# Designing an antibody Fv against a Streptomyces regulator

Our target was a helix-turn-helix transcriptional regulator from Streptomyces.

Target sequence: MPRFRTLHPRSESDRLGTDTRSFWPLVCRVPTRRTPRPDWVLARRVALGHRLAQLRQAAELSQEELGNLAGLERRTIQRFEAGARDPRYSDLLLLAHALRVHVTDLLL

Starting Fv: VH: EVQLVQSGAEVKKPGASVKVSCKASGYTFTDHYMHWVRQAPGQGLEWIGGIAPWTRYAIYRRKFQGRVTMTADTSTSTVYMELSSLRSEDTAVYYCARGDGRSFDYWGQGTLVTVSS VL: DVQVTQSPSSLSASVGDRVTITCRSSQSSDDPSIIIYISWYLHKPGKAPQLLIYENSNRFSGVPDRFSGSGSGTDFTLTISSLQPEDFATYYCMQGGVKSNTFGQGTKVEIK

In silico complex, binder last:
């Protein structure tokens, strides 16, 4: 059940450059930040971005035009396509609606 | 229950503009694209363009770019199509049609626009 | 610019006949993940067009089961398994897209 890595002695951790605090039980409450995504998840996010770009290009839309249709900024579209931002499910619904495809088409 | 009711027939001279309305009911107006399609006498169906009422952004067929404007009024659930610089070739029945995915599932009754000198 | 070609342009048939109308897209794609979406419409003089088939093969609500759509790639077919008197009409296919929605030229079906 522990949600955080345990902390270890301060000076030795800095010297070694490694974080072994994950073994400590709920001794330290850090700010709520997300655990880094595993590489396979990041790869799927990049693949989603490429698929979005593919469907947009097949629709002959610029990133700006897709943004205008979906109610999203062009930069947001750019970041989704680059895999630089994790789209929310609501973003995927808006994009699929604008592209006039099923949301599941984005996941292939 | 879905209904699209269009404005009445119009007679116009060359060079004028026409504005046709399409009032939607029986569904959430902002959930669907609204498209305009025309049929000239003796011709097939021709898509003109479509509008996304939730953003009011319109996409026009290249042939009509610069002569057509589509607008949406969410307070009245009404889409408008204005076609300018009318020619005799623009004589047609004009339909609004609701988009659902990549098809047009419900259609208005049509509006005859006649362009004669 | 995508062109959509229907065949035939017209036909005559008797009640009870099987009728087949074809629709061909000029869109070429070697990417099988890009799907061509075809819908089929019935249009009678003085009336609005009516959706019959969407997404290549799905019957729209209330459409009799004698109407079916099939096809893939660039070639698509509407079939009326047993023609009825009320099926006299012009039929259109349309390739649906975001920046372009292209109708075929139409097929007039006449009942003998």
């Amino acid at each position: 059940m522990p949600r955080f890595r345990t902390l270890h002695p301060r000076s030795e951790s800095d010297r070694l450059g490694t974080d072994t605090r994950s073994f400590w039980p709920l001794v330290c409450r850090v700010p709520t930040r997300r655990t880094p995504r595993p590489d396979w998840v990041l790869a799927r996010r990049v693949a989603l971005g490429h698929r979005l770009a593919q469907l947009r290009q097949a629709a002959e839309l610029s990133q700006e035009e897709l943004g205008n249709l979906a109610g999203l900024e062009r930069r947001t579209i750019q970041r989704f396509e680059a895999g630089a931002r994790d789209p929310r499910y609501s973003d995927l619904l808006l994009l699929a609606h604008a592209l006039r495809v099923h949301v599941t088409d984005l996941l292939l | 229950e879905v209904q699209l009711v269009q404005s009445g027939a119009e007679v116009k001279k060359p060079g004028a503009s026409v504005k046709v309305s399409c009032k939607a009911s029986g569904y959430t107006f902002t959930d669907h694209y609204m498209h305009w399609v025309r049929q000239a006498p003796g011709q097939g169906l021709e898509w003109i363009g479509g509008i996304a009422p939730w953003t009011r952004y319109a996409i026009y067929r290249r042939k009509f770019q610069g002569r057509v404007t589509m607008t949406a009024d969410t307070s009245t659930s009404t889409v408008y199509m204005e076609l300018s610089s009318l020619r005799s070739e623009d004589t047609a029945v004009y339909y609004c049609a609701r988009g659902d995915g990549r098809s047009f599932d419900y259609w208005g009754q049509g509006t005859l626009v006649t362009v004669s000198s | 610019d995508v062109q959509v070609t229907q065949s035939p342009s017209s036909l005559s048939a008797s009640v009870g006949d099987r009728v087949t109308i074809t629709c061909r897209s000029s869109q070429s794609s070697d990417d099988p993940s890009i799907i061509i979406y075809i819908s089929w419409y019935l249009h009678k003089p003085g009336k609005a067009p009516q959706l019959l088939i969407y997404e290549n093969s799905n019957r729209f609500s209330g459409v009799p089961d004698r109407f079916s759509g099939s096809g893939s790639g660039t070639d698509f077919t509407l079939t009326i398994s047993s023609l009825q008197p009320e099926d006299f009409a012009t039929y259109y296919c349309m390739q649906g897209g975001v920046k372009s929605n292209t109708f075929g030229q139409g097929t007039k079906v006449e009942i003998k």

Every structure and outcome here was computed rather than measured, so treat them as plausible but untested predictions.

## Mutant 1

We began with HC Gly99Asp in CDR-H3, where glycine had no lasting target contact. (HC and LC are the binder's heavy and light chains, each numbered sequentially.) Predicted target engagement improved, making this the running best. The aspartate formed a salt bridge with Arg100 in a target loop, and that charge pairing probably explained the gain.

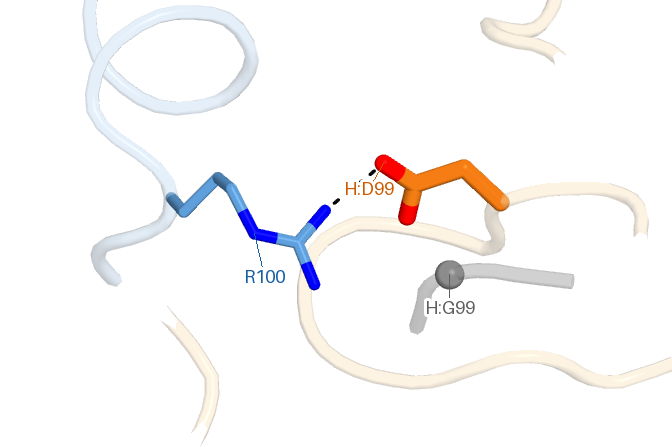
HC Gly99Asp beside target Arg100, with the old residue gray, the new one orange and the target blue. Only one of the repeated predictions is pictured each time, with dashes for its possible hydrogen bonds; the text goes by what most predictions agree on, which may be fewer bonds.

## Mutant 2

Next came LC Ser33Pro in CDR-L1, where serine rested against target Gln54. Following this substitution, the modelled complex showed impaired binding. The proline backbone hydrogen-bonded to target Arg51, but LC bonds to target Asp105 and Arg100 disappeared, perhaps because proline constrained the loop.

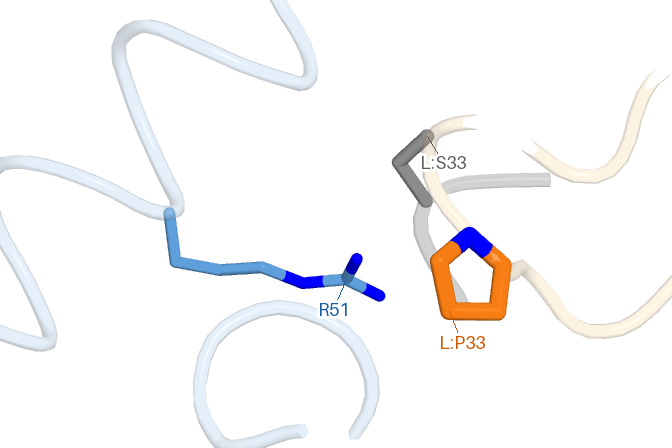
LC Ser33Pro near target Arg51, with the old binder overlaid on the new pose.

## Mutant 3

HC Tyr57Asn replaced a CDR-H2 tyrosine that hydrogen-bonded to target Glu65 and lay against Glu65, Asn68 and Leu69. Modelled in complex, this mutant seemed a weaker binder. Asparagine only grazed the latter two, suggesting it was too short to cover this helix.

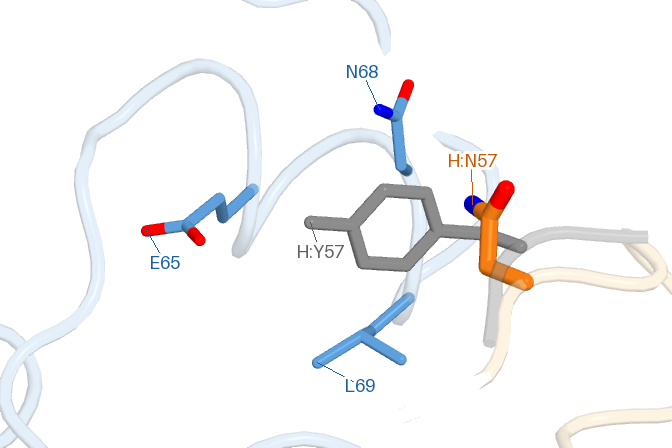
HC Tyr57Asn with target Glu65, Asn68 and Leu69.

## Mutant 4

HC Tyr33Arg/Trp54Ser changed two aromatics. Both contacted target Leu69 and hydrogen-bonded to its backbone, and the tyrosine also touched target His97 and Ala98. Predicted affinity decreased relative to the running best. Arginine made glancing contact and serine nothing persistent. Lost aromatic packing was a likely cause, though we could not apportion the blame.

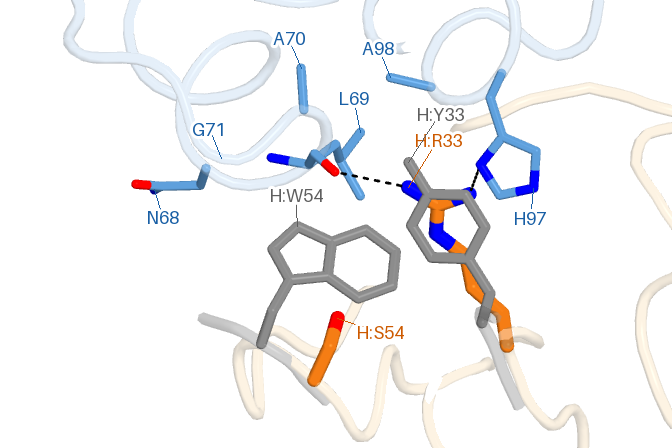
HC Tyr33Arg/Trp54Ser around target Leu69, His97 and Ala98.

## Mutant 5

LC Asn101Tyr altered a CDR-L3 residue that hydrogen-bonded to target Arg100. When we put it into the binder, predicted affinity fell sharply. Tyrosine also bonded to that arginine and leaned on it, but HC Arg102 lost its packing against target Arg100 and Val101. The ring may have crowded the site.

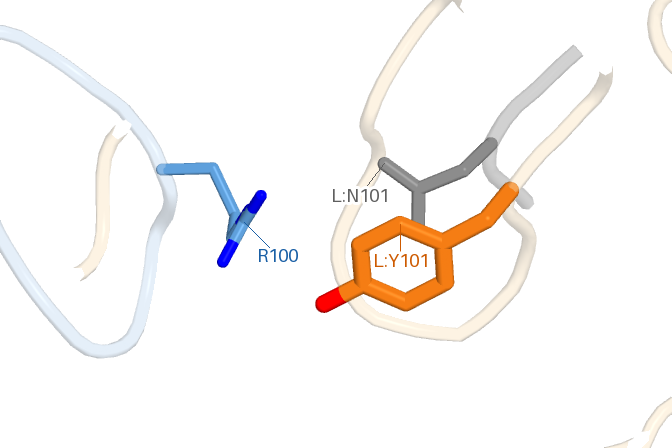
LC Asn101Tyr beside target Arg100.

## Mutant 6

Then came HC Ala52Tyr/LC Val98Glu. The alanine skimmed target Asn68 and Leu69, while the valine nestled among target Ala59, Leu61, Leu99 and Arg100. Computed engagement was greatly reduced. The complex could not be placed reliably, so we had no new contacts to interpret, though a charge on that largely hydrophobic patch could have been costly.

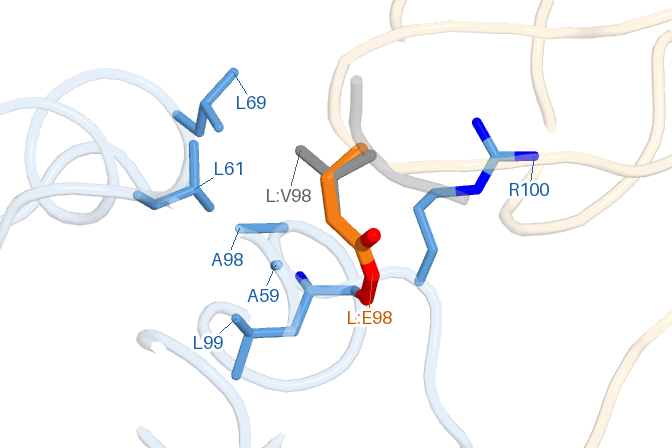
LC Val98Glu with target residues including Ala59, Leu61, Leu99 and Arg100.

## Mutant 7

LC Ser33Asp returned us to the serine against target Gln54. Following the change, predicted binding was impaired. Aspartate merely brushed target Arg51, without a salt bridge. Like proline, it gave up this position's contact with target Gln54, hinting that serine fitted better.

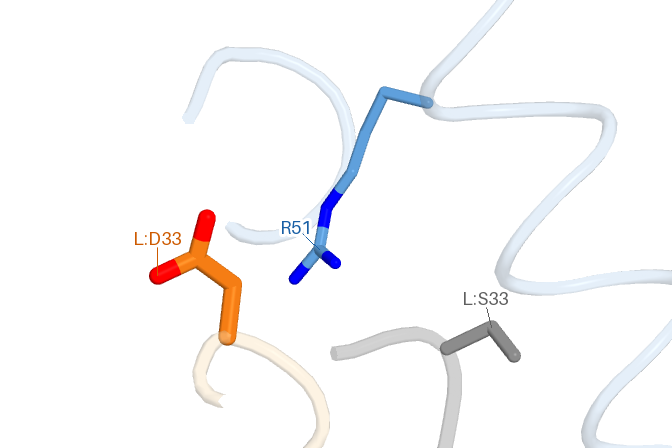
LC Ser33Asp near target Arg51, with the old binder overlaid on the new pose.

## Mutant 8

HC Trp54Tyr exchanged the tryptophan that touched target Leu69 and bonded to its backbone. The modelled mutant seemed about as good a binder, and we kept tryptophan. Tyrosine held no stable contact, so those interactions were apparently dispensable.

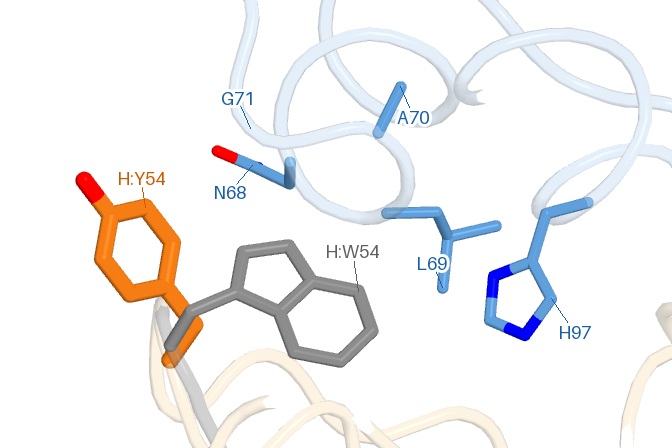
HC Trp54Tyr near target Asn68 through Gly71 and His97.

## Mutant 9

LC Gly96Glu replaced a CDR-L3 glycine that scarcely reached target Arg100. Expected affinity decreased relative to the running best. Glutamate made a salt bridge to that arginine, but HC Gly101 and HC Arg102 lost contacts with it. The new pairing may have displaced more than it contributed.

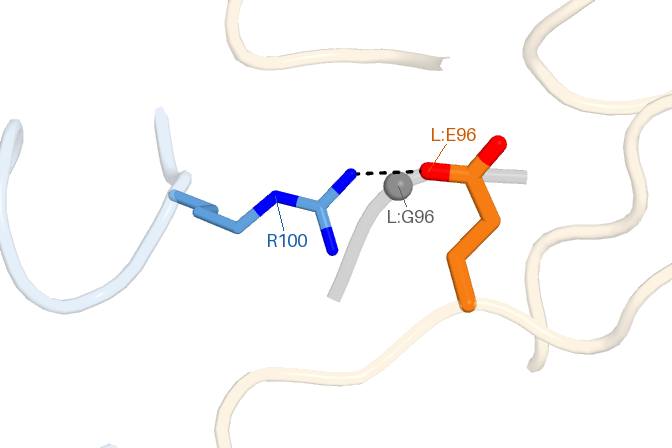
LC Gly96Glu beside target Arg100.

## Mutant 10

HC Gly101Tyr/LC Asn101Asp changed two hydrogen-bond partners of target Arg100, the glycine bonding through its backbone. When we put both in, predicted affinity rose, and they joined HC Asp99 in the running best. Tyrosine settled against target Val101 and His102, while aspartate formed a salt bridge with target Arg100. Either the packing or the charge pairing, or both, could have helped.

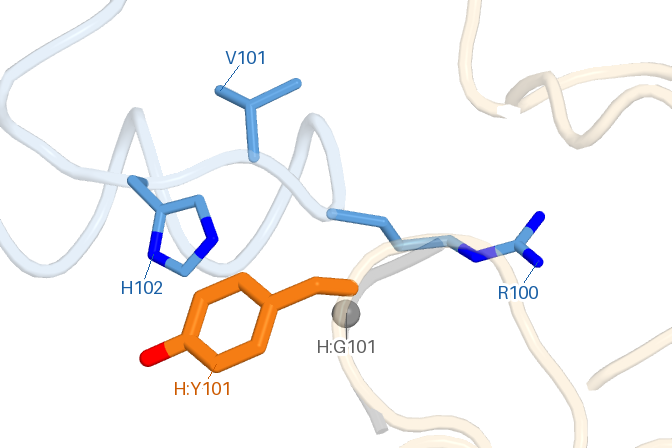
HC Gly101Tyr with target Arg100, Val101 and His102, the old binder overlaid on the new pose.

## Mutant 11

HC Ser103Gly removed a CDR-H3 side chain with no regular target contact. Predicted engagement was reduced relative to the new running best. Glycine made no lasting contact either, and although CDR-H1 contacts rearranged, they offered no clear explanation.

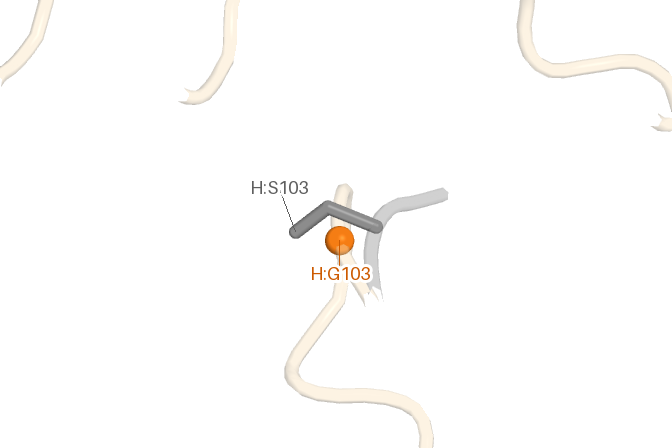
HC Ser103Gly, with the old binder overlaid on the new pose and no target residue close enough to show.

## Mutant 12

HC Arg102Trp replaced an arginine that bonded to the backbone of target Leu99 and lay along Arg100 and Val101. Following this substitution, modelled binding was severely impaired. Tryptophan preserved those contacts and added a bond to the target Arg100 backbone. CDR-L1, however, lost packing against target Gln54 and Val101, so the bulk may have unsettled that loop.

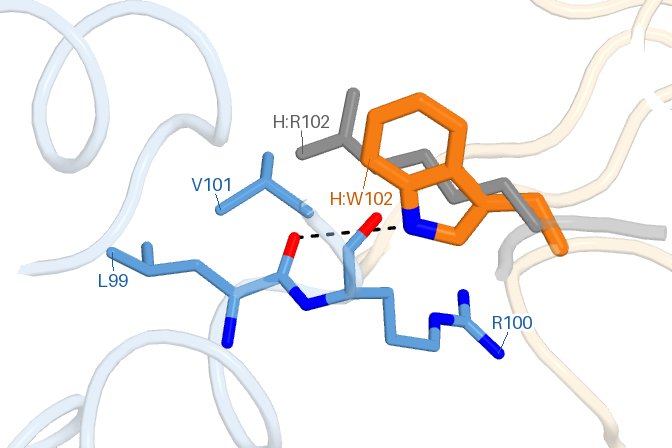
HC Arg102Trp with target Leu99, Arg100 and Val101.

## Mutant 13

HC Ala52Tyr now appeared alone, replacing an alanine that just grazed target Leu69. In the model, this mutant seemed little different as a binder, and it was not retained. Tyrosine reached target His97, while HC His35 lost its bond to target Arg100, possibly an even trade. That cast suspicion on LC Val98Glu in mutant 6, although the background differed.

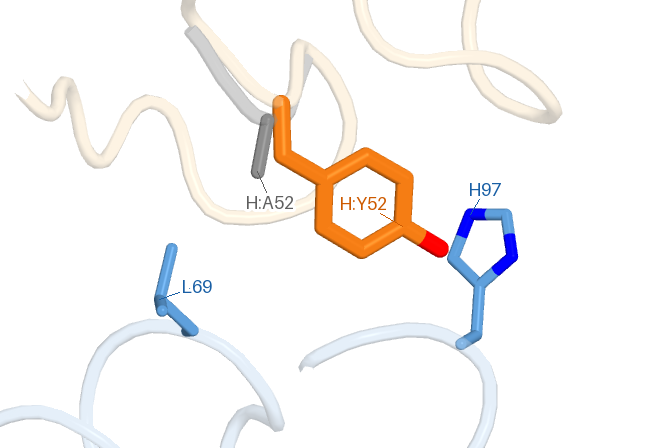
HC Ala52Tyr with target Leu69 and His97.

## Mutant 14

In HC Ser103Gly/LC Gly97Arg, the original serine had no consistent partner, while the original glycine's backbone hydrogen-bonded to target Arg100. Predicted affinity roughly matched the running best, which stayed in place. HC Gly103 remained unengaged, and LC Arg97 lost the backbone bond. Since HC Ser103Gly alone had fared worse, the arginine may have compensated, but the contacts did not reveal how.

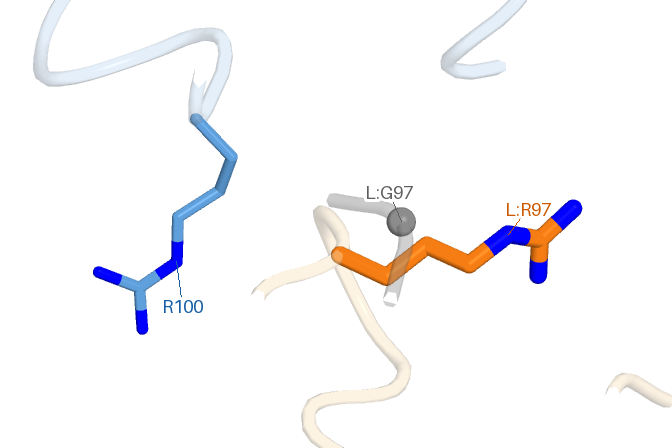
LC Gly97Arg beside target Arg100.

## Mutant 15

HC Asp100Phe/LC Gly97Arg changed that same backbone-bonded glycine, along with a CDR-H3 aspartate lacking stable target contact. When we introduced the pair, computed affinity fell. Phenylalanine found no partner, and arginine again only skimmed target Arg100. Losing an acid near this basic site might have mattered, but neither substitution was tested alone.

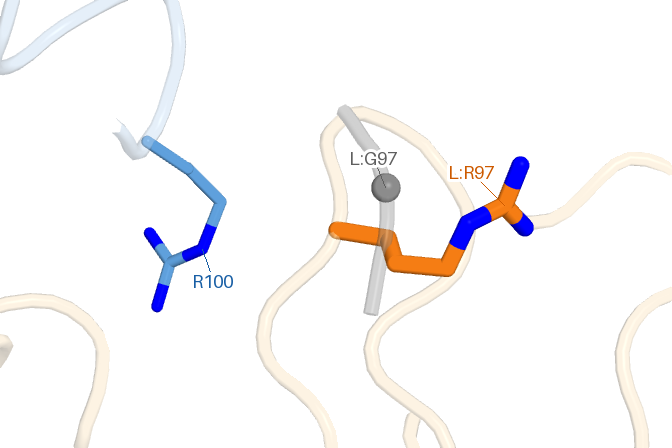
LC Gly97Arg near target Arg100.

## Mutant 16

Next was HC Tyr101Asp/LC Lys99Tyr. The tyrosine covered target Val101 and His102. The lysine lay across target Glu60 and Leu61, bonding to the Glu60 backbone and forming a salt bridge with Glu65. Predicted engagement dropped steeply. The pose shifted, aspartate held no contact, and the new tyrosine kept only target Leu61. Losses at either position could have been responsible.

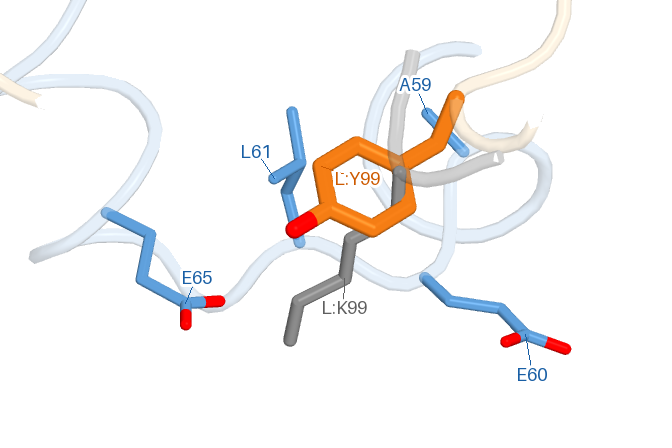
LC Lys99Tyr with target Ala59, Glu60, Leu61 and Glu65.

## Mutant 17

HC Arg102Tyr revisited the arginine contacting target Leu99, Arg100 and Val101. Following the swap, the complex showed much poorer predicted binding. Tyrosine kept the first two contacts but lost the third, and CDR-L1 contacts rearranged, as they had with tryptophan. Both results suggested a need for arginine's flexibility or charge.

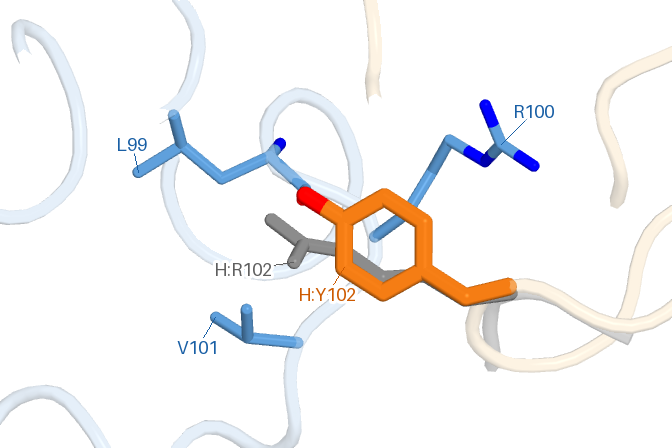
HC Arg102Tyr with target Leu99, Arg100 and Val101.

## Mutant 18

LC Ile35Phe enlarged a CDR-L1 residue tucked against target Leu55, Val101 and Asp105. Modelled with the target, the mutant seemed to bind about equally well, and isoleucine stayed. Phenylalanine made no persistent contact, but LC Asp31 and LC Ile34 picked up target Gln54, perhaps offsetting the loss.

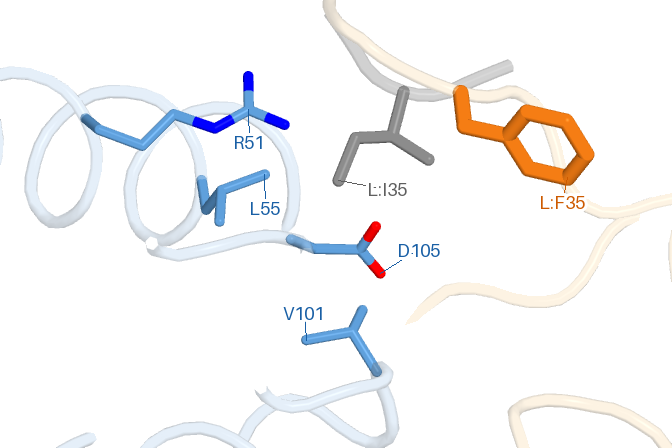
LC Ile35Phe with target Arg51, Leu55, Val101 and Asp105.

## The overall best and what the predictions favored

The overall best was mutant 10, carrying HC Gly99Asp/HC Gly101Tyr/LC Asn101Asp. It was predicted to bind far better than the start, with moderate confidence in its interface.

Final sequence: VH: EVQLVQSGAEVKKPGASVKVSCKASGYTFTDHYMHWVRQAPGQGLEWIGGIAPWTRYAIYRRKFQGRVTMTADTSTSTVYMELSSLRSEDTAVYYCARDDYRSFDYWGQGTLVTVSS VL: DVQVTQSPSSLSASVGDRVTITCRSSQSSDDPSIIIYISWYLHKPGKAPQLLIYENSNRFSGVPDRFSGSGSGTDFTLTISSLQPEDFATYYCMQGGVKSDTFGQGTKVEIK

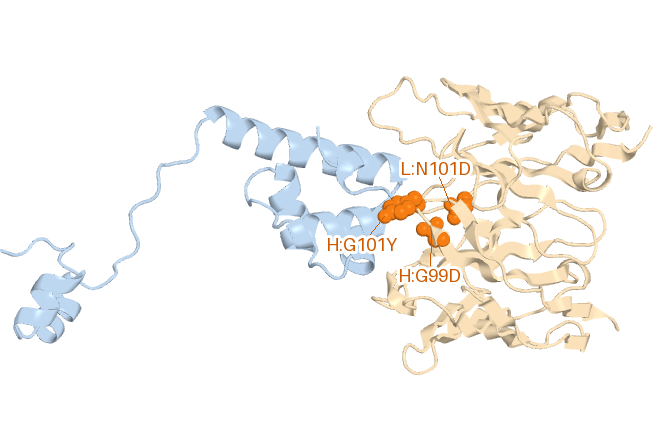
The final complex, with the target pale blue, the binder pale orange and the substituted side chains as orange spheres.

So what did this target want? The predictions favored short acidic side chains around target Arg100: HC Asp99 and probably LC Asp101, which arrived together with HC Tyr101, the ring covering target Val101 and His102. Yet a salt bridge alone was not enough, as glutamate at LC 96 showed.

Around that center, they favored keeping arginine at HC 102, tyrosine at HC 57 against target Asn68 and Leu69, and serine at LC 33 and HC 103. Paired substitutions gave more tentative support to an aromatic at HC 33, a small hydrophobic residue at LC 98, and lysine at LC 99 facing target Glu65.

They argued against aromatic rings at HC 102 or LC 101, against proline or aspartate at LC 33, and probably against an acid at LC 98. Above all, they suggested judging any new contact alongside what its neighbors lost.